User: I have a starting nanobody design against a putative U6 snRNA-associated Sm-like protein from Theileria annulata. How does it sit?

Target: MENSSPSAYISSITRKPVLVKLNNGSDFTGTLASLDERMNLAMENTCEYLDGVLVKSYGDAFIRGNNGIFKLYINF

Starting design: QVQLQESGGGLVQAGGSLRLSCAASGSTSGIYRMGWYRQAPGKLRELVAAIYSDGDTEYADSVKGRFTISRDNAKNTVYLQMNSLKAEDTAVYYCNARAIVNNRIVQYWGQGTQVTVSS

Modelled complex:
């Protein structure tokens, strides 16, 4: 079903709609452009929300990975 | 379009329990968070509890240990078990859902259900 390698998994979720939930209460929606092994995220058509309310729109955005600082939701 | 239908509100004595239900219908596939807010007269609406599609929960400090949010296997209905009710819990309780629609967060609200806690 899924490929066992990390790069195959990352390829399978690239270009999919995602929600990125940060621990500080910010949510970002967008299309996943890339995700690397350090959990750095590049996204397209990115919008930032606070408490479910749109606060800022970006075009392309980059979110630096840190252990445990965000959750990624896909396939919604 | 998502429709939210609350049930289970009513009058209850202090120390008692109620269970609220909220059923979501319509285009529910994008819902990632469901929960409950409440508003008492003269007060701002506040989060009570929420549950995410991955099972994570959030609770207001004022209800921790007394209220429990859960969802059914279909993930289209959420419940709020309210125990050890106090007069301060009297409010209109609103079901809320957050969904991703066309790469944007959209919120949906129910009509609200009254909970009245008598002393």
């Amino acid at each position: 079903m899924e490929n066992s390698s990390p790069s195959a998994y990352i390829s399978s979720i690239t270009r999919k709609p995602v929600l990125v939930k940060l621990n500080n209460g910010s949510d970002f929606t967008g299309t996943l452009a890339s995700l690397d092994e350090r959990m750095n995220l590049a996204m397209e058509n990115t919008c930032e929300y606070l408490d479910g309310v749109l606060v800022k729109s970006y075009g392309d955005a980059f979110i630096r990975g840190n252990n445990g600082i965000f959750k990624l939701y896909i396939n919604f | 379009q998502v429709q939210l239908q609350e049930s289970g509100g009513g009058l209850v004595q202090a120390g008692g329990s109620l269970r609220l239900s909220c059923a979501a219908s319509g285009s529910t596939s994008g819902i990632y968070r469901m929960g409950w807010y409440r508003q008492a007269p003269g007060k701002l609406r506040e989060l009570v509890a929420a549950i995410y599609s991955d099972g994570d929960t959030e609770y207001a400090d004022s209800v921790k240990g007394r209220f429990t949010i859960s969802r059914d296997n279909a993930k289209n209905t959420v419940y709020l078990q309210m125990n050890s009710l106090k007069a301060e819990d009297t409010a209109v309780y609103y079901c809320n859902a957050r969904a991703i629609v066309n790469n944007r967060i959209v919120q949906y609200w129910g009509q609200g259900t009254q909970v009245t806690v008598s002393s």

Reply: All three binding loops meet a surface made mostly of strands. Numbering runs sequentially along each chain, not by an antibody scheme. In CDR1, Tyr32 rests on target Leu19. In CDR2, Tyr52 lies against target Lys21, while Asp54 and Asp56 form salt bridges with target Lys71. CDR3 reaches across target Leu19, Phe76, Thr29, Thr31 and Tyr49 to the loop at Asp51 and Gly52. Every structure here is modelled, and every binding verdict is a prediction, not a measurement.

User: The first step is Y32W with S53T. Tyr32 touches target Leu19, and Ser53 only grazes target Tyr73. True or false: this variant should bind less tightly than the start.

Reply: True, it is predicted to bind less tightly. No reliable pose emerges, so contacts cannot explain the loss. The starting design stays.

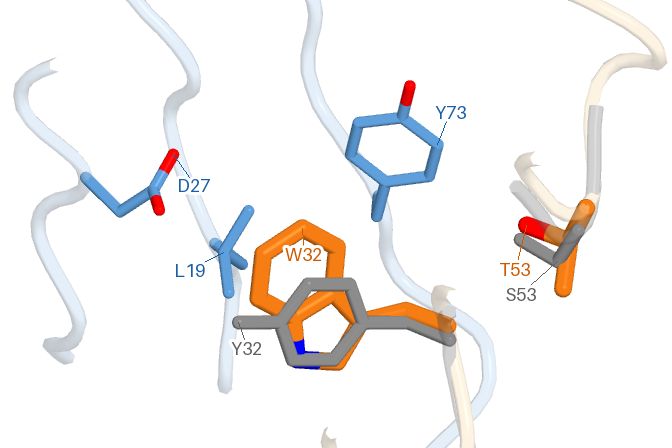
Y32W and S53T near target Leu19, Asp27 and Tyr73, with old side chains gray, new ones orange and target residues blue. Dashes in these pictures mark polar contacts in a single prediction; a bond that most other predictions lack is treated as absent in the text.

User: Tyr52 lies against target Lys21, and Arg98 hydrogen-bonds to the backbone of target Asp51. Does Y52D with R98Q give the target a stronger partner?

Reply: No, a weaker one is predicted, with an uncertain placement. Aspartate may be too short to replace the ring, or glutamine may miss the target's loop. Neither edit is kept.

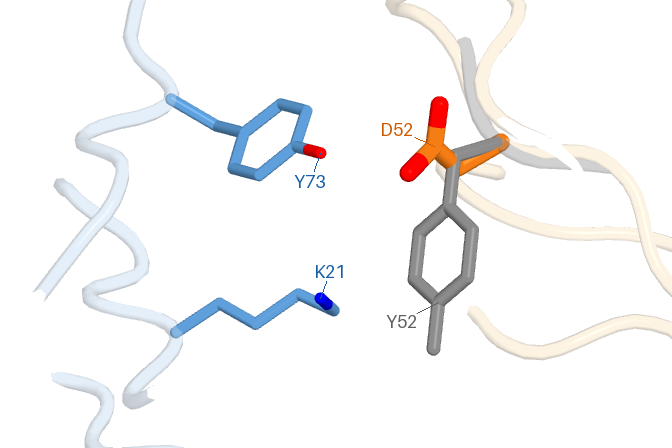
Y52D laid onto the earlier design's pose, beside target Lys21 and Tyr73.

User: Is Y52E with S53T likely to hurt the interaction, given that the old residues sit by target Lys21 and Tyr73?

Reply: No, it is predicted to help greatly. Glu52 forms salt bridges with target Lys21 and Lys71 and hydrogen-bonds to target Tyr73. Thr53 still only brushes that tyrosine. The likely gain is an acid long enough to reach both lysines, though the edits are not tested separately. Both carry forward into the best design so far.

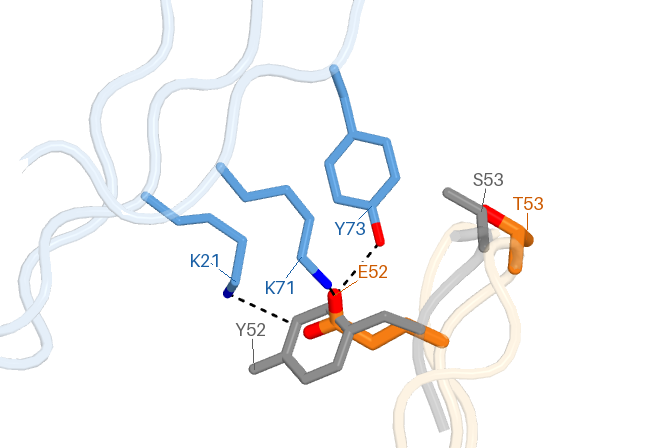
Y52E and S53T with target Lys21, Lys71 and Tyr73.

User: E52V with N103K changes that glutamate and an asparagine hydrogen-bonded to target Thr29 and Thr31. True or false: this binds less tightly than the best design so far.

Reply: True, predicted binding is far weaker. Val52 still touches target Lys21 and Tyr73 but makes no salt bridge or hydrogen bond. Lys103 keeps the backbone bond to target Thr29 and loses the bond to Thr31. These losses probably outweigh new contacts elsewhere with target Asp27.

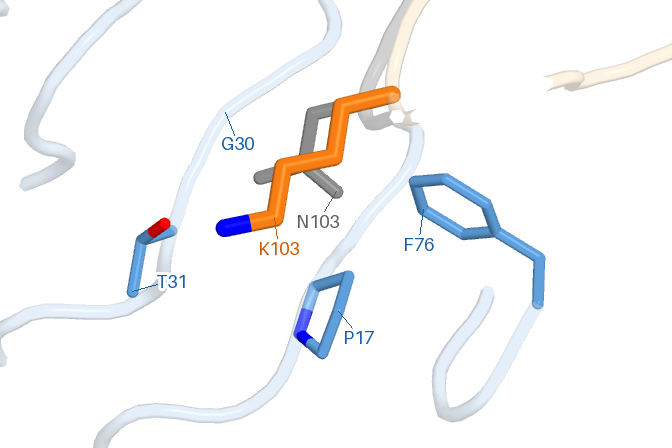
N103K with target Pro17, Gly30, Thr31 and Phe76.

User: Tyr32 covers target Leu19, and Asp54 bonds to target Lys71 and Tyr73. Does Y32A with D54N make a stronger partner?

Reply: No, the prediction is a much weaker one, without a dependable pose. Alanine removes the ring and asparagine removes the charge facing the lysine, so either could be responsible.

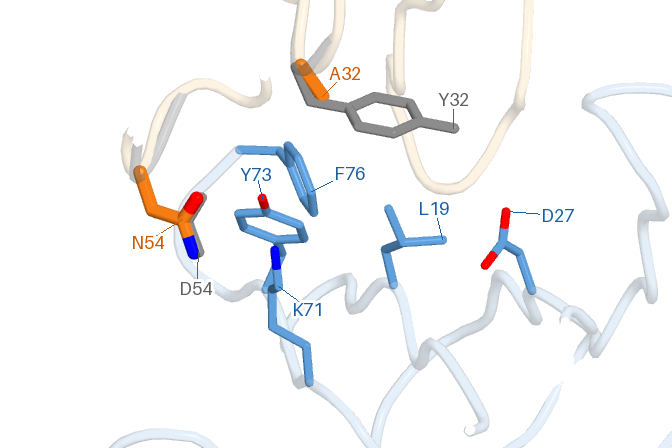
D54N and Y32A laid onto the earlier design's pose, near target Leu19, Lys71 and Tyr73.

User: Tyr32 and Ile100 share target Leu19, and Ile100 also meets target Phe76. Is Y32G with I100V likely to hurt?

Reply: Yes, it is expected to hurt badly. The new contacts are uncertain, but both side chains shrink, plausibly leaving this hydrophobic patch poorly covered.

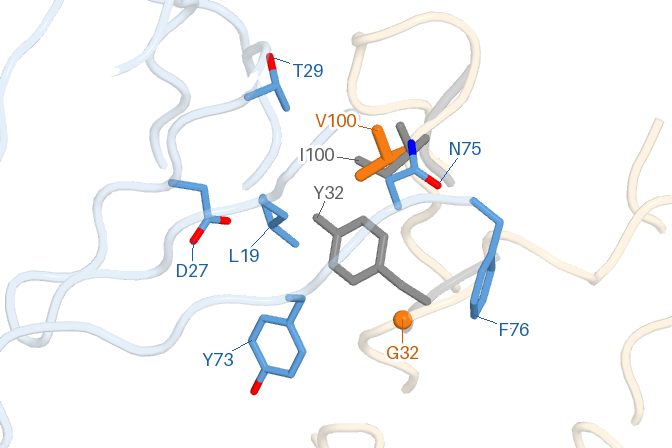
I100V and Y32G around target Leu19, Thr29 and Phe76.

User: Y32I with D54E again alters the residues facing target Leu19 and Lys71. True or false: binding is looser than in the best design so far.

Reply: True, it is computed to be much looser, and no pose can be trusted. Hydrophobicity at 32 and charge at 54 are preserved, which suggests that shape or reach matters at one or both.

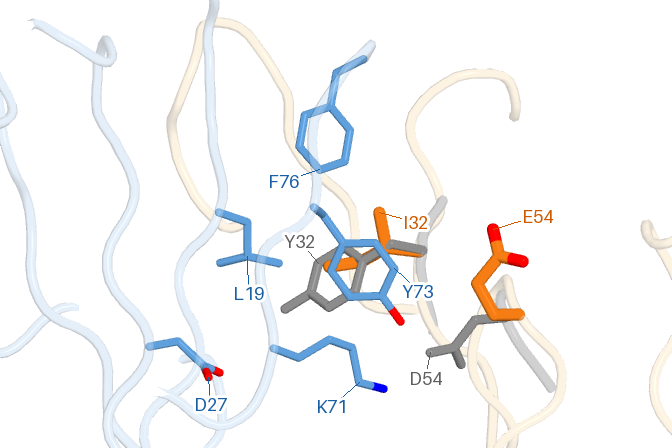
Y32I and D54E laid onto the earlier design's pose, near target Leu19, Lys71 and Tyr73.

User: Ile105 nestles against target Thr29, Tyr49 and Gly52, while Gln107 hydrogen-bonds to the target backbone at Asp51 and Gly52. Does I105F with Q107Y give a stronger partner?

Reply: No, a far weaker one is predicted. Two aromatic rings might crowd the target's loop, though without a settled pose that remains a guess.

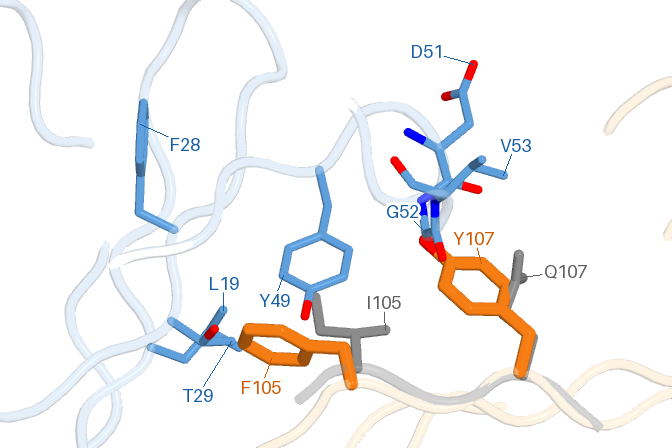
I105F and Q107Y laid onto the earlier design's pose, by target Thr29, Tyr49, Asp51 and Gly52.

User: Arg104 leans on target Cys47, and the backbone of Ile105 hydrogen-bonds to target Tyr49. Is R104D with I105P likely to hurt?

Reply: Yes, predicted binding falls sharply, with no clear placement. Proline restricts the backbone and lacks an amide hydrogen, so it could disrupt that bond. The charge reversal at 104 may also contribute.

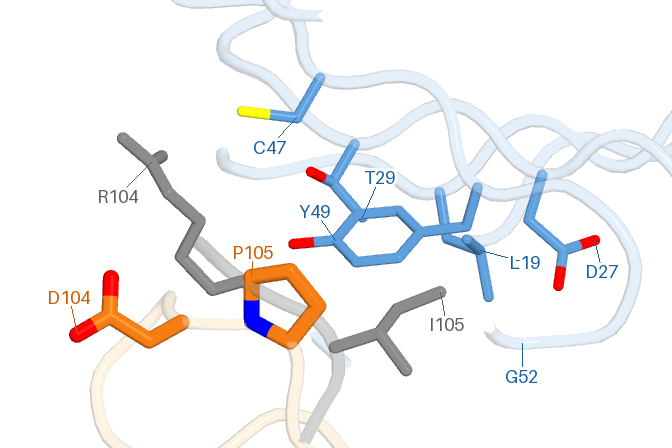
I105P and R104D near target Thr29, Cys47 and Tyr49.

User: Y32W with I100M changes the pair on target Leu19, where Ile100 also touches target Phe76. True or false: this binds less tightly than the best design so far.

Reply: False, it is predicted to bind more tightly, and both edits carry forward. Trp32 spans target Leu19, Tyr73 and Phe76, while Met100 reaches target Val18, Leu19, Thr29 and Phe76. A broad ring and a flexible chain probably cover the patch more fully. Y32W fares worse in the first step, alongside Tyr52 and Ile100, so any benefit seems to depend on its neighbours.

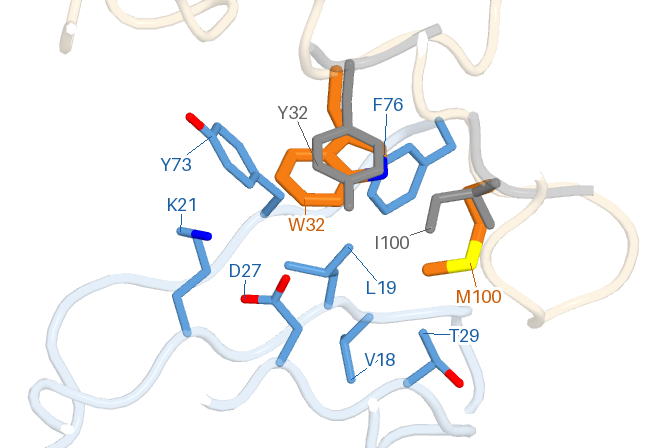
Y32W and I100M with target Val18, Leu19, Thr29, Tyr73 and Phe76.

User: Glu52 bridges target Lys21 and Lys71, and Arg104 touches target Cys47. Does E52Y with R104V make a stronger partner?

Reply: No, a much weaker one is expected. Tyr52 only rests against target Lys21, Val104 merely skims target Tyr49, and binder Asp54 loses its hold on target Tyr73. The missing salt bridges are a likely cause, though not an isolated one.

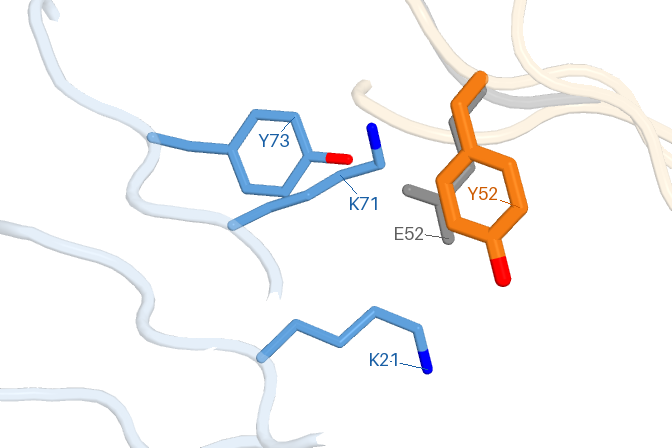
E52Y with target Lys21, Lys71 and Tyr73.

User: Is E52Y with R104Y likely to hurt, starting from those same contacts with the target's lysines and Cys47?

Reply: Yes, the computed loss is large. Tyr52 touches target Lys21 and Tyr73 without pairing charges, and Tyr104 trades target Cys47 for a faint touch on Tyr49. Both this step and the previous one remove Glu52 and Arg104 together, so their shares remain unknown.

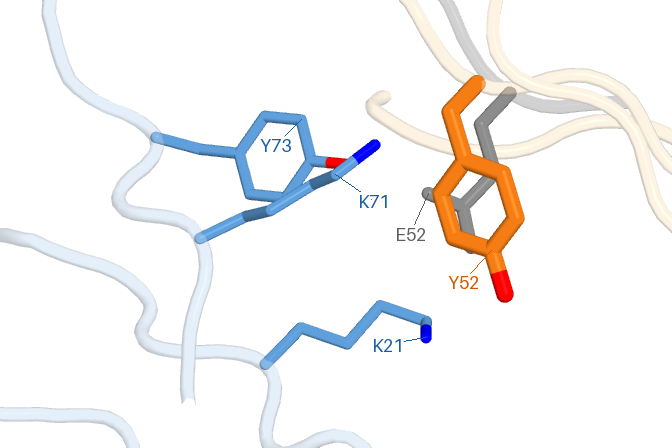
E52Y beside target Lys21, Lys71 and Tyr73.

User: Asp54 bonds to target Lys71 and Tyr73, and Met100 covers target Val18, Leu19, Thr29 and Phe76. True or false: D54V with M100L binds less tightly.

Reply: True, far less tightly in the prediction. Val54 still touches target Tyr73 but loses the salt bridge and hydrogen bond. Leu100 keeps target Thr29 and Phe76 but misses Val18 and Leu19. Lost charge and shorter reach may both count.

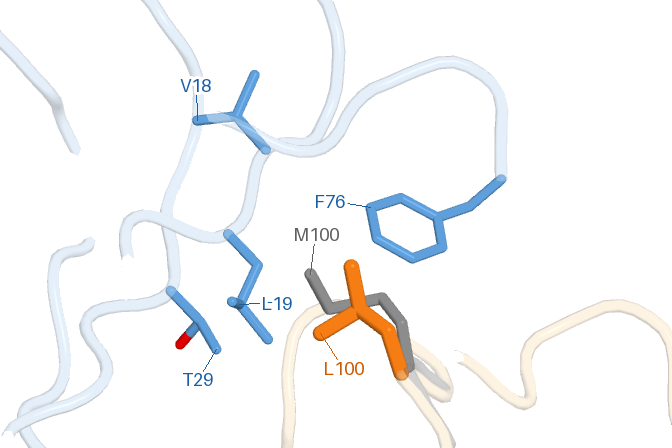
M100L with target Val18, Leu19, Thr29 and Phe76.

User: Arg98 holds the target's loop at Asp51 and Gly52, and Ile105 contacts target Leu19, Thr29 and Tyr49. Does R98Y with I105P give a stronger partner?

Reply: No, a far weaker one is predicted, and its pose is unresolved. Proline may again distort CDR3, and tyrosine may not reproduce arginine's hydrogen bond to the loop.

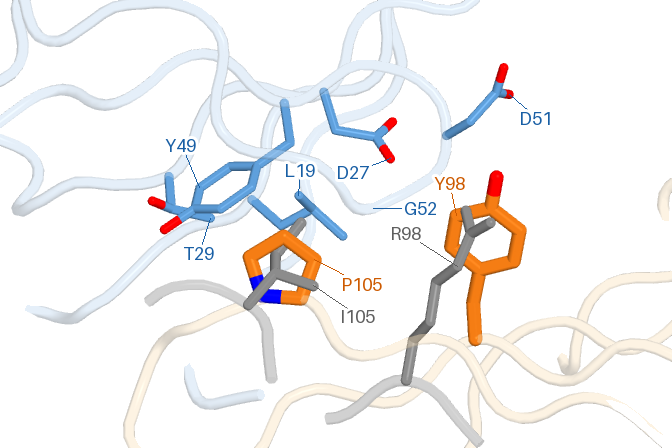
I105P and R98Y near target Thr29, Tyr49, Asp51 and Gly52.

User: Arg104 meets target Cys47, and Ile105 sits on target Leu19, Thr29 and Tyr49. Is R104N with I105L likely to hurt?

Reply: Yes, it is predicted to hurt a great deal. Asn104 hardly reaches the target. Leu105 keeps its backbone bond to target Tyr49 but shifts from target Leu19 and Thr29 toward Asp27 and Gly52, and binder Asn103 loses its bond to target Thr31. Isoleucine's branching may fit better, though the edit at 104 could matter as much.

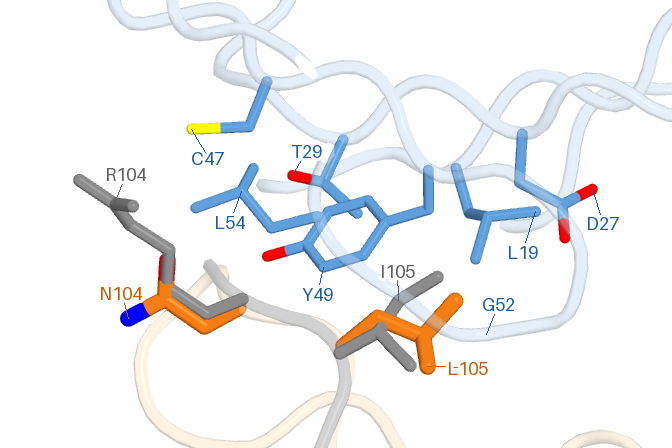
I105L and R104N with target Leu19, Asp27, Thr29, Cys47 and Tyr49.

User: E52H with I105F replaces the acid between the target's lysines and the isoleucine on target Leu19, Thr29 and Tyr49. True or false: binding is weaker than in the best design so far.

Reply: True, modelled binding is much weaker, with no convincing pose. Histidine offers the lysines no negative charge, and phenylalanine may be too bulky.

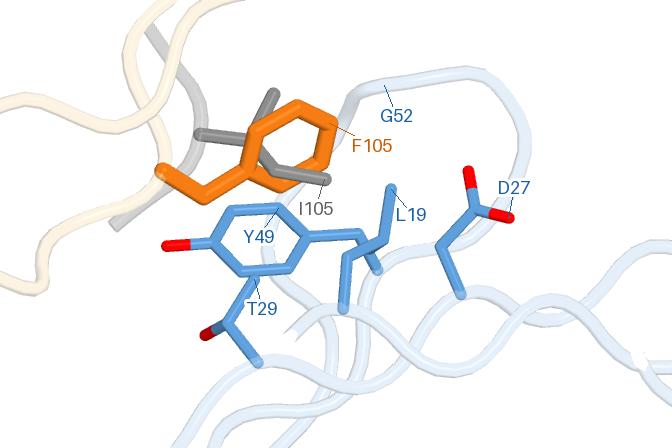
I105F near target Leu19, Thr29 and Tyr49.

User: Trp32 and Met100 together cover target Val18, Leu19, Thr29, Tyr73 and Phe76. Does W32F with M100I make a stronger partner?

Reply: No, a weaker one is predicted. Phe32 touches only target Leu19, and Ile100 only target Leu19 and Phe76. Hydrogen bonds to target Tyr73 and Thr31 also disappear. Thinner coverage of the patch is a plausible reason.

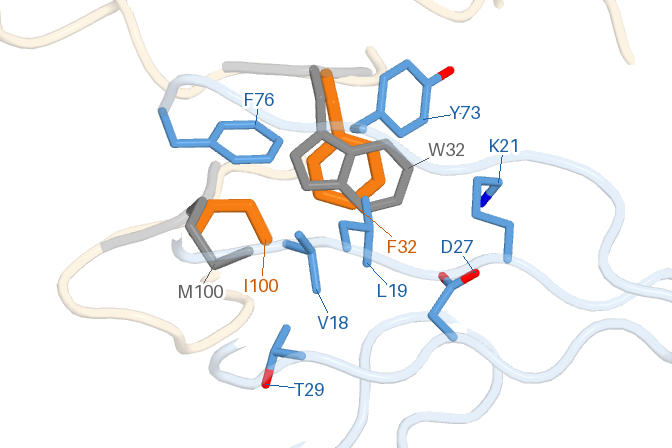
M100I and W32F with target Val18, Leu19, Thr29, Tyr73 and Phe76.

User: Which design comes out best overall?

Reply: The one carrying Y32W, Y52E, S53T and I100M. It is predicted to bind far better than the start, and its modelled interface is moderately confident.

Final design: QVQLQESGGGLVQAGGSLRLSCAASGSTSGIWRMGWYRQAPGKLRELVAAIETDGDTEYADSVKGRFTISRDNAKNTVYLQMNSLKAEDTAVYYCNARAMVNNRIVQYWGQGTQVTVSS

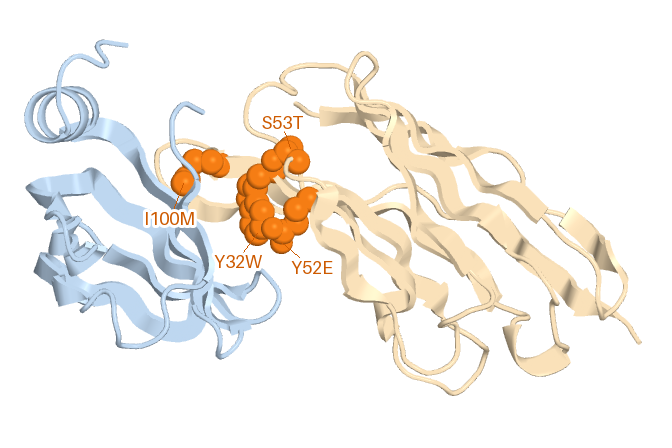
The whole final complex, with the target pale blue, the binder pale orange and side chains that differ from the start as orange spheres.

User: What does this target want from a binder?

Reply: The edits all come in pairs, so single-position preferences are inferences. The predictions favor acids facing target Lys21 and Lys71: binder Glu52 to reach both, with Asp54 and Asp56 also pairing with Lys71. Over target Leu19 and Phe76, they favor a broad aromatic and a long, flexible hydrophobic chain together, as in Trp32 and Met100.

Along CDR3, they favor keeping Arg98 and Gln107 for hydrogen bonds to the target's loop, Asn103 for target Thr29 and Thr31, Arg104 against target Cys47, and a branched Ile105 with its backbone bonded to target Tyr49. They argue against removing the acids at 52 or 54, shrinking 32 or 100, replacing Arg104, and putting proline, phenylalanine or even leucine at 105.